The target was a thioredoxin domain-containing protein from Streptomyces.

Target sequence: MSDTTPSSTSGPVVLDVWCELQCPDCRTALDDIRALRARFGDRMDIRLRHFPLEKHQHAFAAAQASEEAFEQGQGWPYVEAVLADTERLATRGESFLVEVAAELGLDAEEFETALIDGRHILIVDADQAEGKAIGVTGTPTYVIGDERLDGGKSQEGLRERIEQIAERLLAP

Starting minibinder sequence: QEEREEFLEERREFLDEYFKLRDKALEHPEEFDPRDPNSPEYKIQQEAKEAAKNKGTPRERMRAYQEAYKELMEELLA

Predicted structure:
């Protein structure tokens, strides 16, 4: 669900992170995401938005896998585990995705079925289409309020900028 | 390899069908939000998942899901 509502929100600040799980730059973004989660808690809703890059053979499958992990209640742990070893995803593909699910105690049979039956295709495709429409060209890309912040080349200073925008949006 | 190629072709055929249904659904955006638990499309996905549950091998469950999803979506879009 995209949030196009501008500055006068009474709920948490939404941070959308366009990401894909074969991208090493998205792995380095996890530290910033953890810090933002620690600082803002329930005042910031951090959402994974899918943007599988065409050059990454297994990114689309990994996006579907992460959606199944979210459905089974282990979404962020799954995302972190897959991003911890982007080389293994690149070389082993879907077998690595299923292995991570098993290591987290997910329902492996349901998980394996979810990778092939298409149940998560629409979510991934819709995120990618929205990302392209708002100008996302690489990962990670952050959207908060009306601002899009590109982290694909360098993430220096991005957390501080996100914090500034969030504090502004949260101000009474 | 030949088993892998058959699987990829079957999945490609499903994706072609899925995108046709999605294109029709995009003409009705209030009903087709895959993340909104109250949307008809979300409910159809849950019904299709349930219809496929315990249907044998993963490939059999895939086919059961896809058949149920297609039938339910076509009924909704009719």
């Amino acid at each position: 669900m995209s949030d196009t509502t501008p500055s006068s929100t009474s709920g948490p600040v939404v941070l959308d992170v366009w990401c894909e799980l074969q991208c090493p730059d998205c792995r380095t973004a996890l530290d910033d995401i953890r810090a933002l989660r620690a600082r803002f808690g329930d005042r910031m809703d951090i959402r994974l938005r899918h943007f599988p890059l065409e050059k990454h053979q297994h990114a689309f499958a990994a996006a579907q896998a992460s959606e199944e992990a979210f459905e089974q209640g282990q979404g962020w742990p799954y995302v972190e585990a897959v991003l911890a070893d982007t080389e293994r995803l690149a070389t082993r593909g879907e077998s690595f995705l299923v292995e991570v699910a098993a290591e987290l105690g997910l329902d492996a049979e349901e998980f394996e079925t979810a990778l092939i039956d298409g149940r998560h295709i629409l979510i991934v495709d819709a995120d990618q289409a929205e990302g392209k429409a708002i100008g996302v060209t690489g990962t990670p890309t952050y959207v908060i309020g009306d601002e899009r912040l590109d982290g694909g080349k360098s993430q220096e200073g991005l957390r501080e900028r996100i914090e500034q925008i969030a504090e502004r949006l949260l101000a009474p | 390899q030949e088993e892998r190629e058959e699987f990829l072709e079957e999945r490609r055929e499903f994706l072609d069908e899925y995108f046709k249904l999605r294109d029709k659904a995009l003409e009705h955006p209030e009903e087709f939000d895959p993340r909104d638990p109250n949307s008809p499309e979300y409910k159809i996905q849950q019904e299709a998942k349930e219809a496929a549950k315990n249907k044998g091998t993963p490939r059999e469950r895939m086919r059961a899901y896809q058949e149920a999803y297609k039938e339910l979506m076509e009924e909704l879009l009719a």

All structures and effects described here were computed, and none was confirmed by experiment.

The first binder mutant, L15V/P34Y/P58S, had weaker predicted binding than its parent, the starting design. In the parent, L15 in helix 1 rested against target I121, the loop residue P34 lay on target L122 and I123, and P58 in helix 3 grazed target T113 and I116. The mutant could not be placed reliably, so its contacts were unknown. A shorter side chain at 15 or a less rigid loop may have loosened the hydrophobic fit.

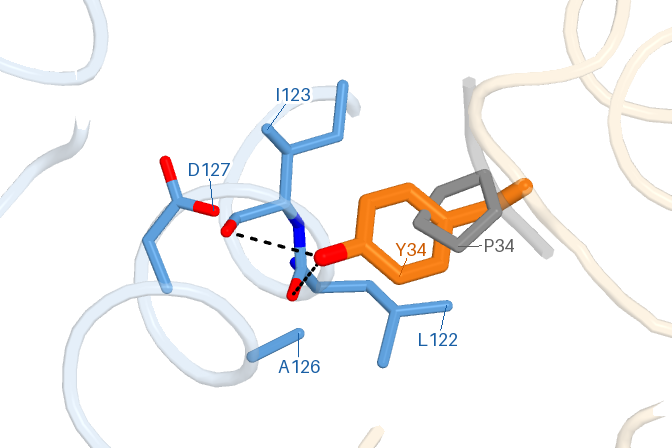
Binder P34Y beside target L122, I123, A126 and D127, with the old side chain in gray, the new one in orange and target residues in blue. Only one of the repeated predictions is pictured each time, with dashes for its possible hydrogen bonds; the text counts only contacts that most of the models share.

F19H/E41L/M62Y was also predicted to impair binding. Binder F19 had packed against target D125, E41 in helix 2 against target L122, and M62 in helix 3 against target I116 and D117. No dependable pose emerged. A rigid tyrosine ring may have fitted less readily than flexible methionine, although its effect could not be separated from the others.

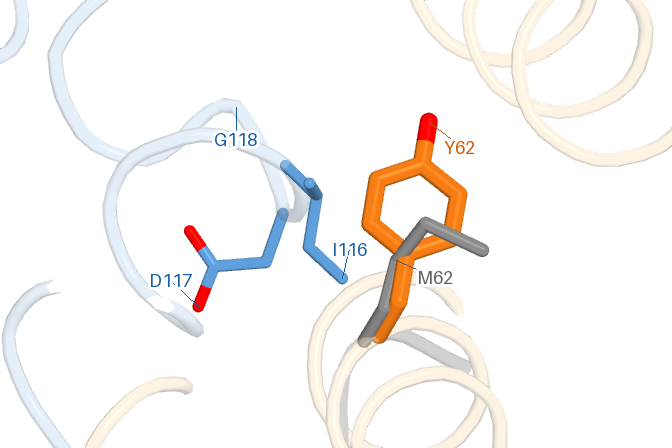
Binder M62Y, overlaid on the parent's pose, with target I116, D117 and G118.

L15H/P58K left predicted affinity essentially unchanged. Binder H15 packed against target I121 as leucine had, while K58 formed a salt bridge with target E112 and lay against target I116. Binder M62 lost its own contact with that isoleucine, perhaps offsetting the gain. The starting design remained the parent.

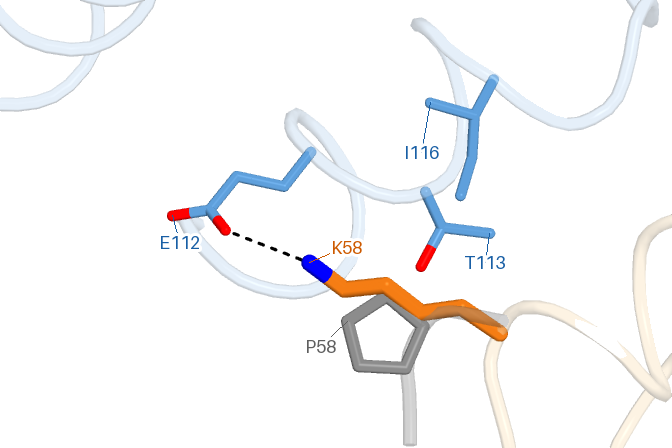
Binder P58K with target E112, T113 and I116.

With P29S/Q45T/K49Y, the modelled interaction became weaker. Binder K49 in helix 2 had paired with target E71, despite lying against the like-charged target R119. Binder Q45 had only brushed target R119 and L122, and the loop residue P29 had no stable contact. The mutant's position was uncertain, but tyrosine's inability to form the salt bridge offered one explanation.

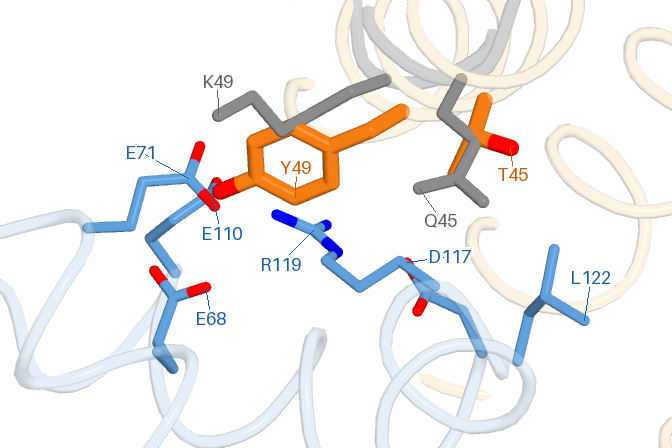
Binder K49Y and Q45T, overlaid on the parent's pose, near target E71, E110, R119 and L122.

Predicted affinity decreased for P34F/Q45G/R61F. Besides altering the binder loop over target L122 and I123, this mutant replaced R61 in helix 3, which had touched target E109 and hydrogen-bonded to target T113. Phenylalanine cannot make that side-chain bond, and glycine tends to destabilize helices. Either could have contributed, but the complex was too poorly defined to tell.

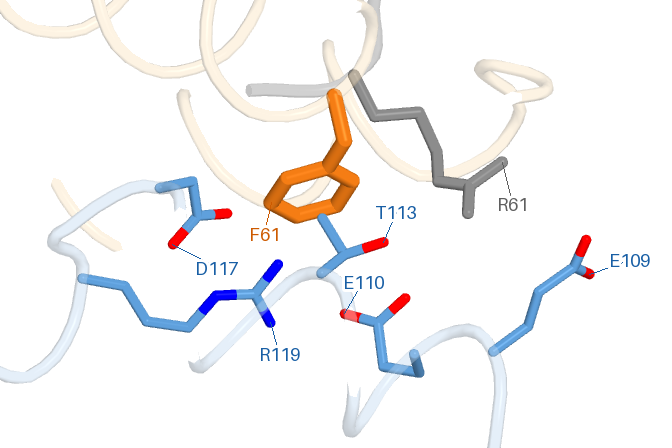
Binder R61F, overlaid on the parent's pose, near target E109, T113 and D117.

R35E/Q46M weakened predicted binding. From the binder loop, R35 had formed salt bridges with target E67 and D127 and packed against target I123, though close to target R49. Binder Q46 had scarcely reached target E71. No reliable placement was found, and a glutamate facing the former acidic partners would plausibly have been repelled.

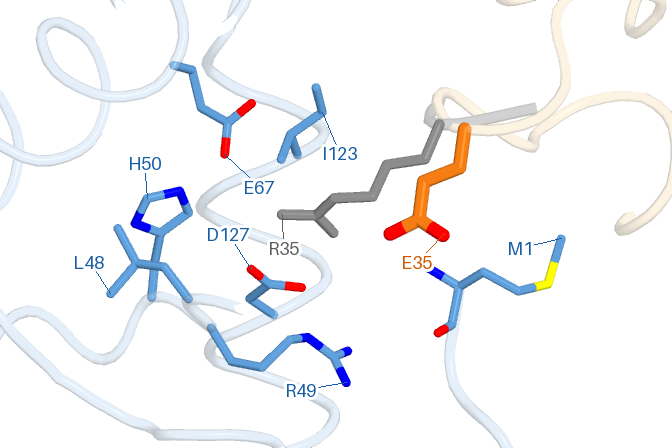
Binder R35E, overlaid on the parent's pose, near target R49, E67, I123 and D127.

R11M/M62D was likewise predicted to impair binding. Binder R11 in helix 1 had made only glancing contact with target Q64, E94 and L115, whereas M62 had rested on target I116 and D117. The new contacts could not be established. Aspartate seemed a poor match for a site bordered by a hydrophobic side chain and another carboxylate, though losing the arginine may also have mattered.

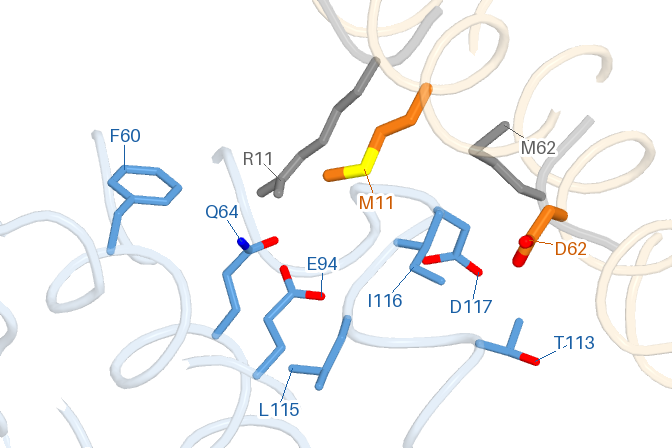
Binder M62D and R11M with target Q64, E94, L115, I116 and D117.

The modelled interaction became weaker with R35V/Q45E/P58Y, for which no binding mode was clearly defined. Of the binder residues replaced, only R35 had been substantially engaged. Valine could not reproduce its pairing with target E67 and D127, which again suggested a need for positive charge there, although neither mutant had changed position 35 alone.

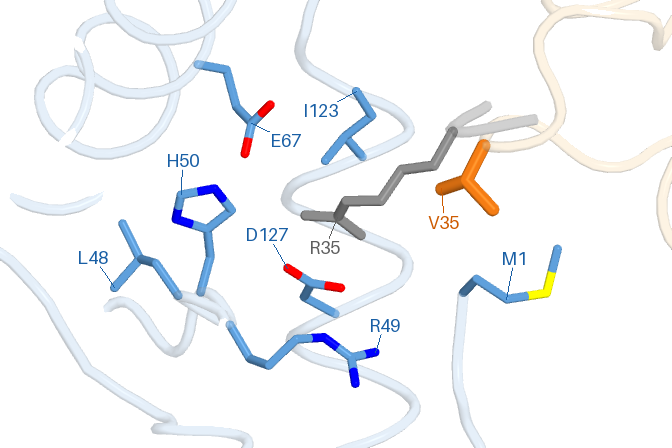
Binder R35V, overlaid on the parent's pose, near target R49, E67, I123 and D127.

R11W/L15F lowered predicted affinity. It put large aromatic groups on neighbouring turns of binder helix 1, where L15 had met target I121 and R11 had skimmed the surface around target L115. Their bulk may have kept the helix from seating, but without a trustworthy pose this remained conjecture.

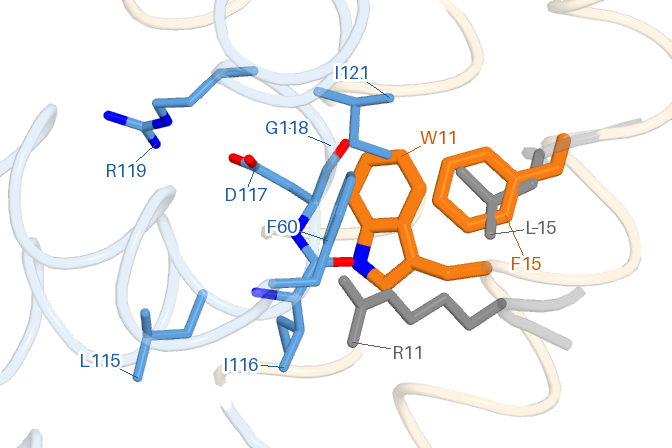
Binder R11W and L15F, overlaid on the parent's pose, near target F60, L115, I116 and I121.

L15H/Y18I/P58K made predicted binding much stronger and became the new parent. Binder H15 retained the contact with target I121, K58 paired with target E112 and lay on target I116, and I18 in helix 1 packed against target I121 and L122 as tyrosine had. Binder R11 also gained a hydrogen bond to the backbone of target L115 and contact with target I116. Because L15H/P58K alone had been neutral, Y18I made the difference in this background. The smaller side chain may have let the helix settle differently here, although its own unchanged partners did not explain so large a gain.

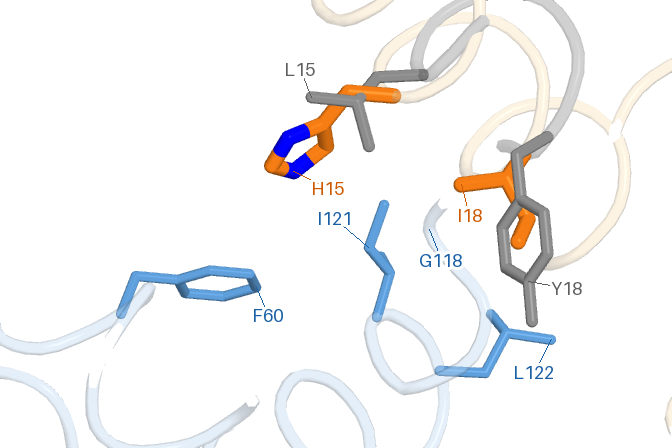
Binder Y18I and L15H with target F60, G118, I121 and L122.

K20E/R61Y was predicted to improve binding further and was carried forward. Binder R61 had formed a salt bridge with target E109 and a hydrogen bond with target T113. Y61 instead lay against target T113 and D117 and hydrogen-bonded to the latter, a role suited to a flat ring tipped with a hydroxyl. Binder H15 gained a hydrogen bond to the backbone of target I116 and contact with target G118, while binder K49 switched from target E71 to E110. Binder R11 lost its backbone bond, and binder F14 left target G118. Position 20 had no stable contact before or after, so R61Y was the likelier contributor, though it was not tested alone.

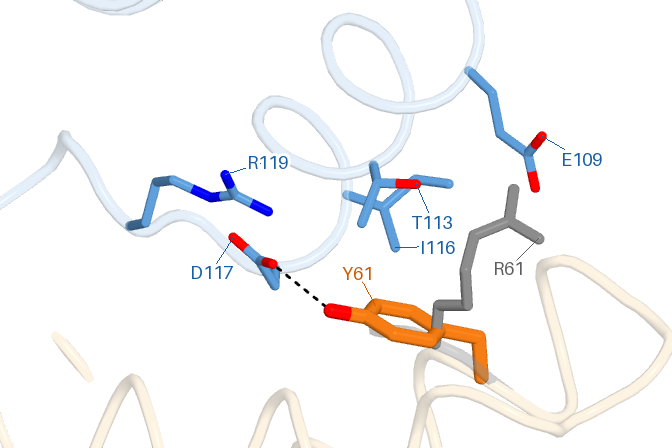
Binder R61Y with target E109, T113, I116, D117 and R119.

Predicted affinity decreased sharply with I18Y/D33R/Q46R, and the parent was retained. The restored binder Y18 kept the packing against target I121 and L122, reached target G118 and hydrogen-bonded to the backbone of target D117, while binder R22 lost contact with target L122. Binder positions 33 and 46 made no lasting contact in either design. These contacts did not account for the large loss.

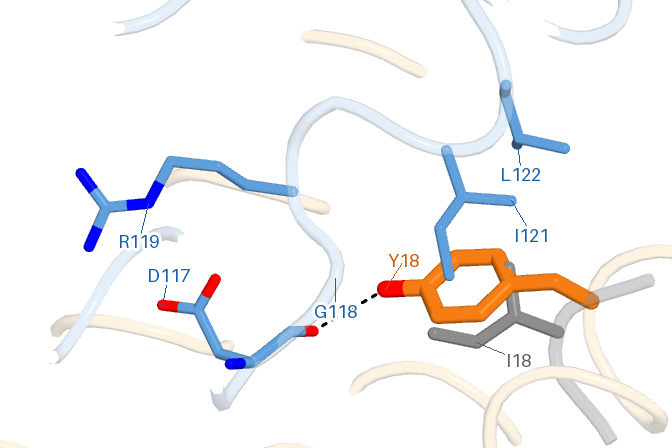
Binder I18Y with target D117, G118, R119, I121 and L122.

I18Y/K24E/Q46R strengthened the modelled interaction and became the parent. Binder Y18 made the same contacts as in the preceding mutant, binder R22 and P34 both lost touch with target L122, and neither E24 nor R46 of the binder steadily engaged the target. The two mutants differed only in carrying D33R or K24E, so their divergence arose from positions without stable contacts. Added negative charge may have suited the binder's own fold, or D33R may have disturbed the loop bearing P34 and R35. Tyrosine at 18 was evidently acceptable in this setting.

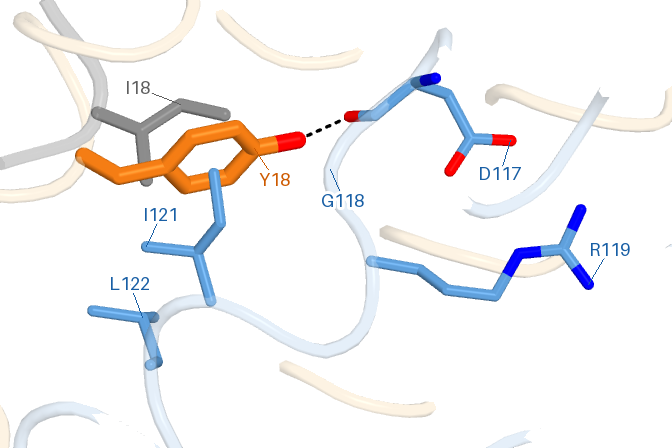
Binder I18Y beside target D117, G118, R119, I121 and L122.

E47A/Y61R/A68K was predicted to impair binding severely. Binder Y61 had covered target T113, I116 and D117 and hydrogen-bonded to the aspartate, whereas R61 offered only a hydrogen bond to target T113. Binder H15 and Y18 lost their bonds to the target backbone, and H15 also left target G118, although binder Y65 gained contact with target R119. Binder positions 47 and 68 had no stable contacts, which pointed to Y61R as the probable cause.

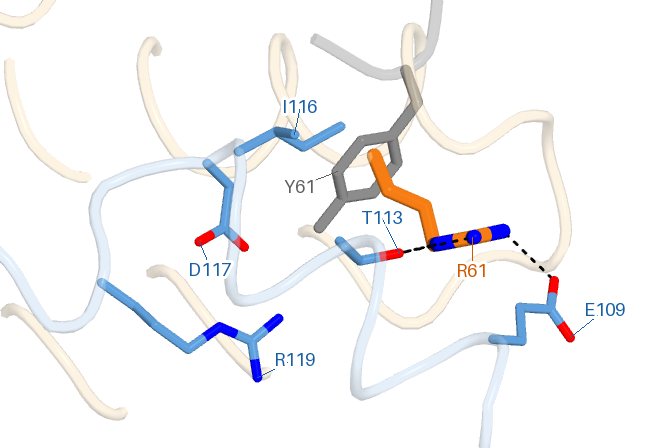
Binder Y61R with target E109, T113, I116, D117 and R119.

H28K/Y61R also gave much weaker predicted binding than the parent. Binder position 28, in a loop, remained unengaged. R61 recovered its salt bridge with target E109 and its bond to target T113, and binder F14, P34 and K49 regained contacts with target G118, L122 and E71, respectively. Nevertheless, the hydrogen bonds from binder H15 and Y18 to the target backbone again disappeared. This recurrence, with different accompanying mutations, suggested that Y61 helped orient the binder so that helix 1 could reach that backbone.

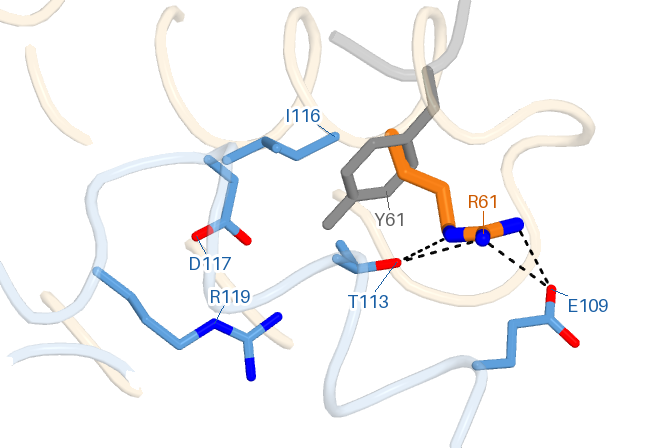
Binder Y61R beside target E109, T113, I116, D117 and R119.

The best design was therefore the one produced by I18Y/K24E/Q46R. It differed from the start by L15H/K20E/K24E/Q46R/P58K/R61Y, position 18 having returned to tyrosine, and had a confidently modelled interface with much stronger predicted binding.

Final sequence: QEEREEFLEERREFHDEYFELRDEALEHPEEFDPRDPNSPEYKIQREAKEAAKNKGTKREYMRAYQEAYKELMEELLA

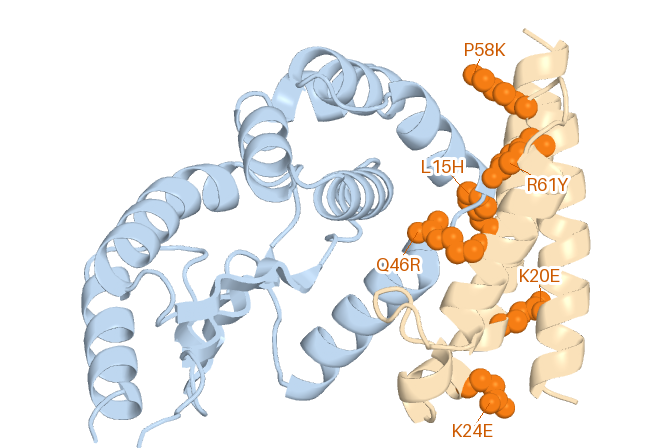
The final complex, with the target in pale blue, the binder in pale orange and side chains that differ from the start as orange spheres.

Overall, the predictions favored a binder that covered target I116, I121, L122 and I123 while hydrogen-bonding to the adjacent backbone. In binder helix 1, this called for side chains able both to pack and to donate a hydrogen bond: R11, H15 and Y18 reached the backbone of target L115, I116 and D117, respectively, although isoleucine had served better at 18 in an earlier background. Hydrophobic binder residues F7, F19, L21, P34 and M62 extended the packing, and tyrosine at 61, bonded to target D117, was the best-supported preference. Around this centre, basic binder residues met target acids: R11 with E94, R22 with D125, R35 with E67, K49 with E110 and K58 with E112. The predictions disfavored mutants that returned arginine to binder position 61, removed the positive charge at 35 or 49, replaced P34 or M62, put bulky aromatics at both 11 and 15, or carried D33R, though each of these changes was seen only alongside other mutations.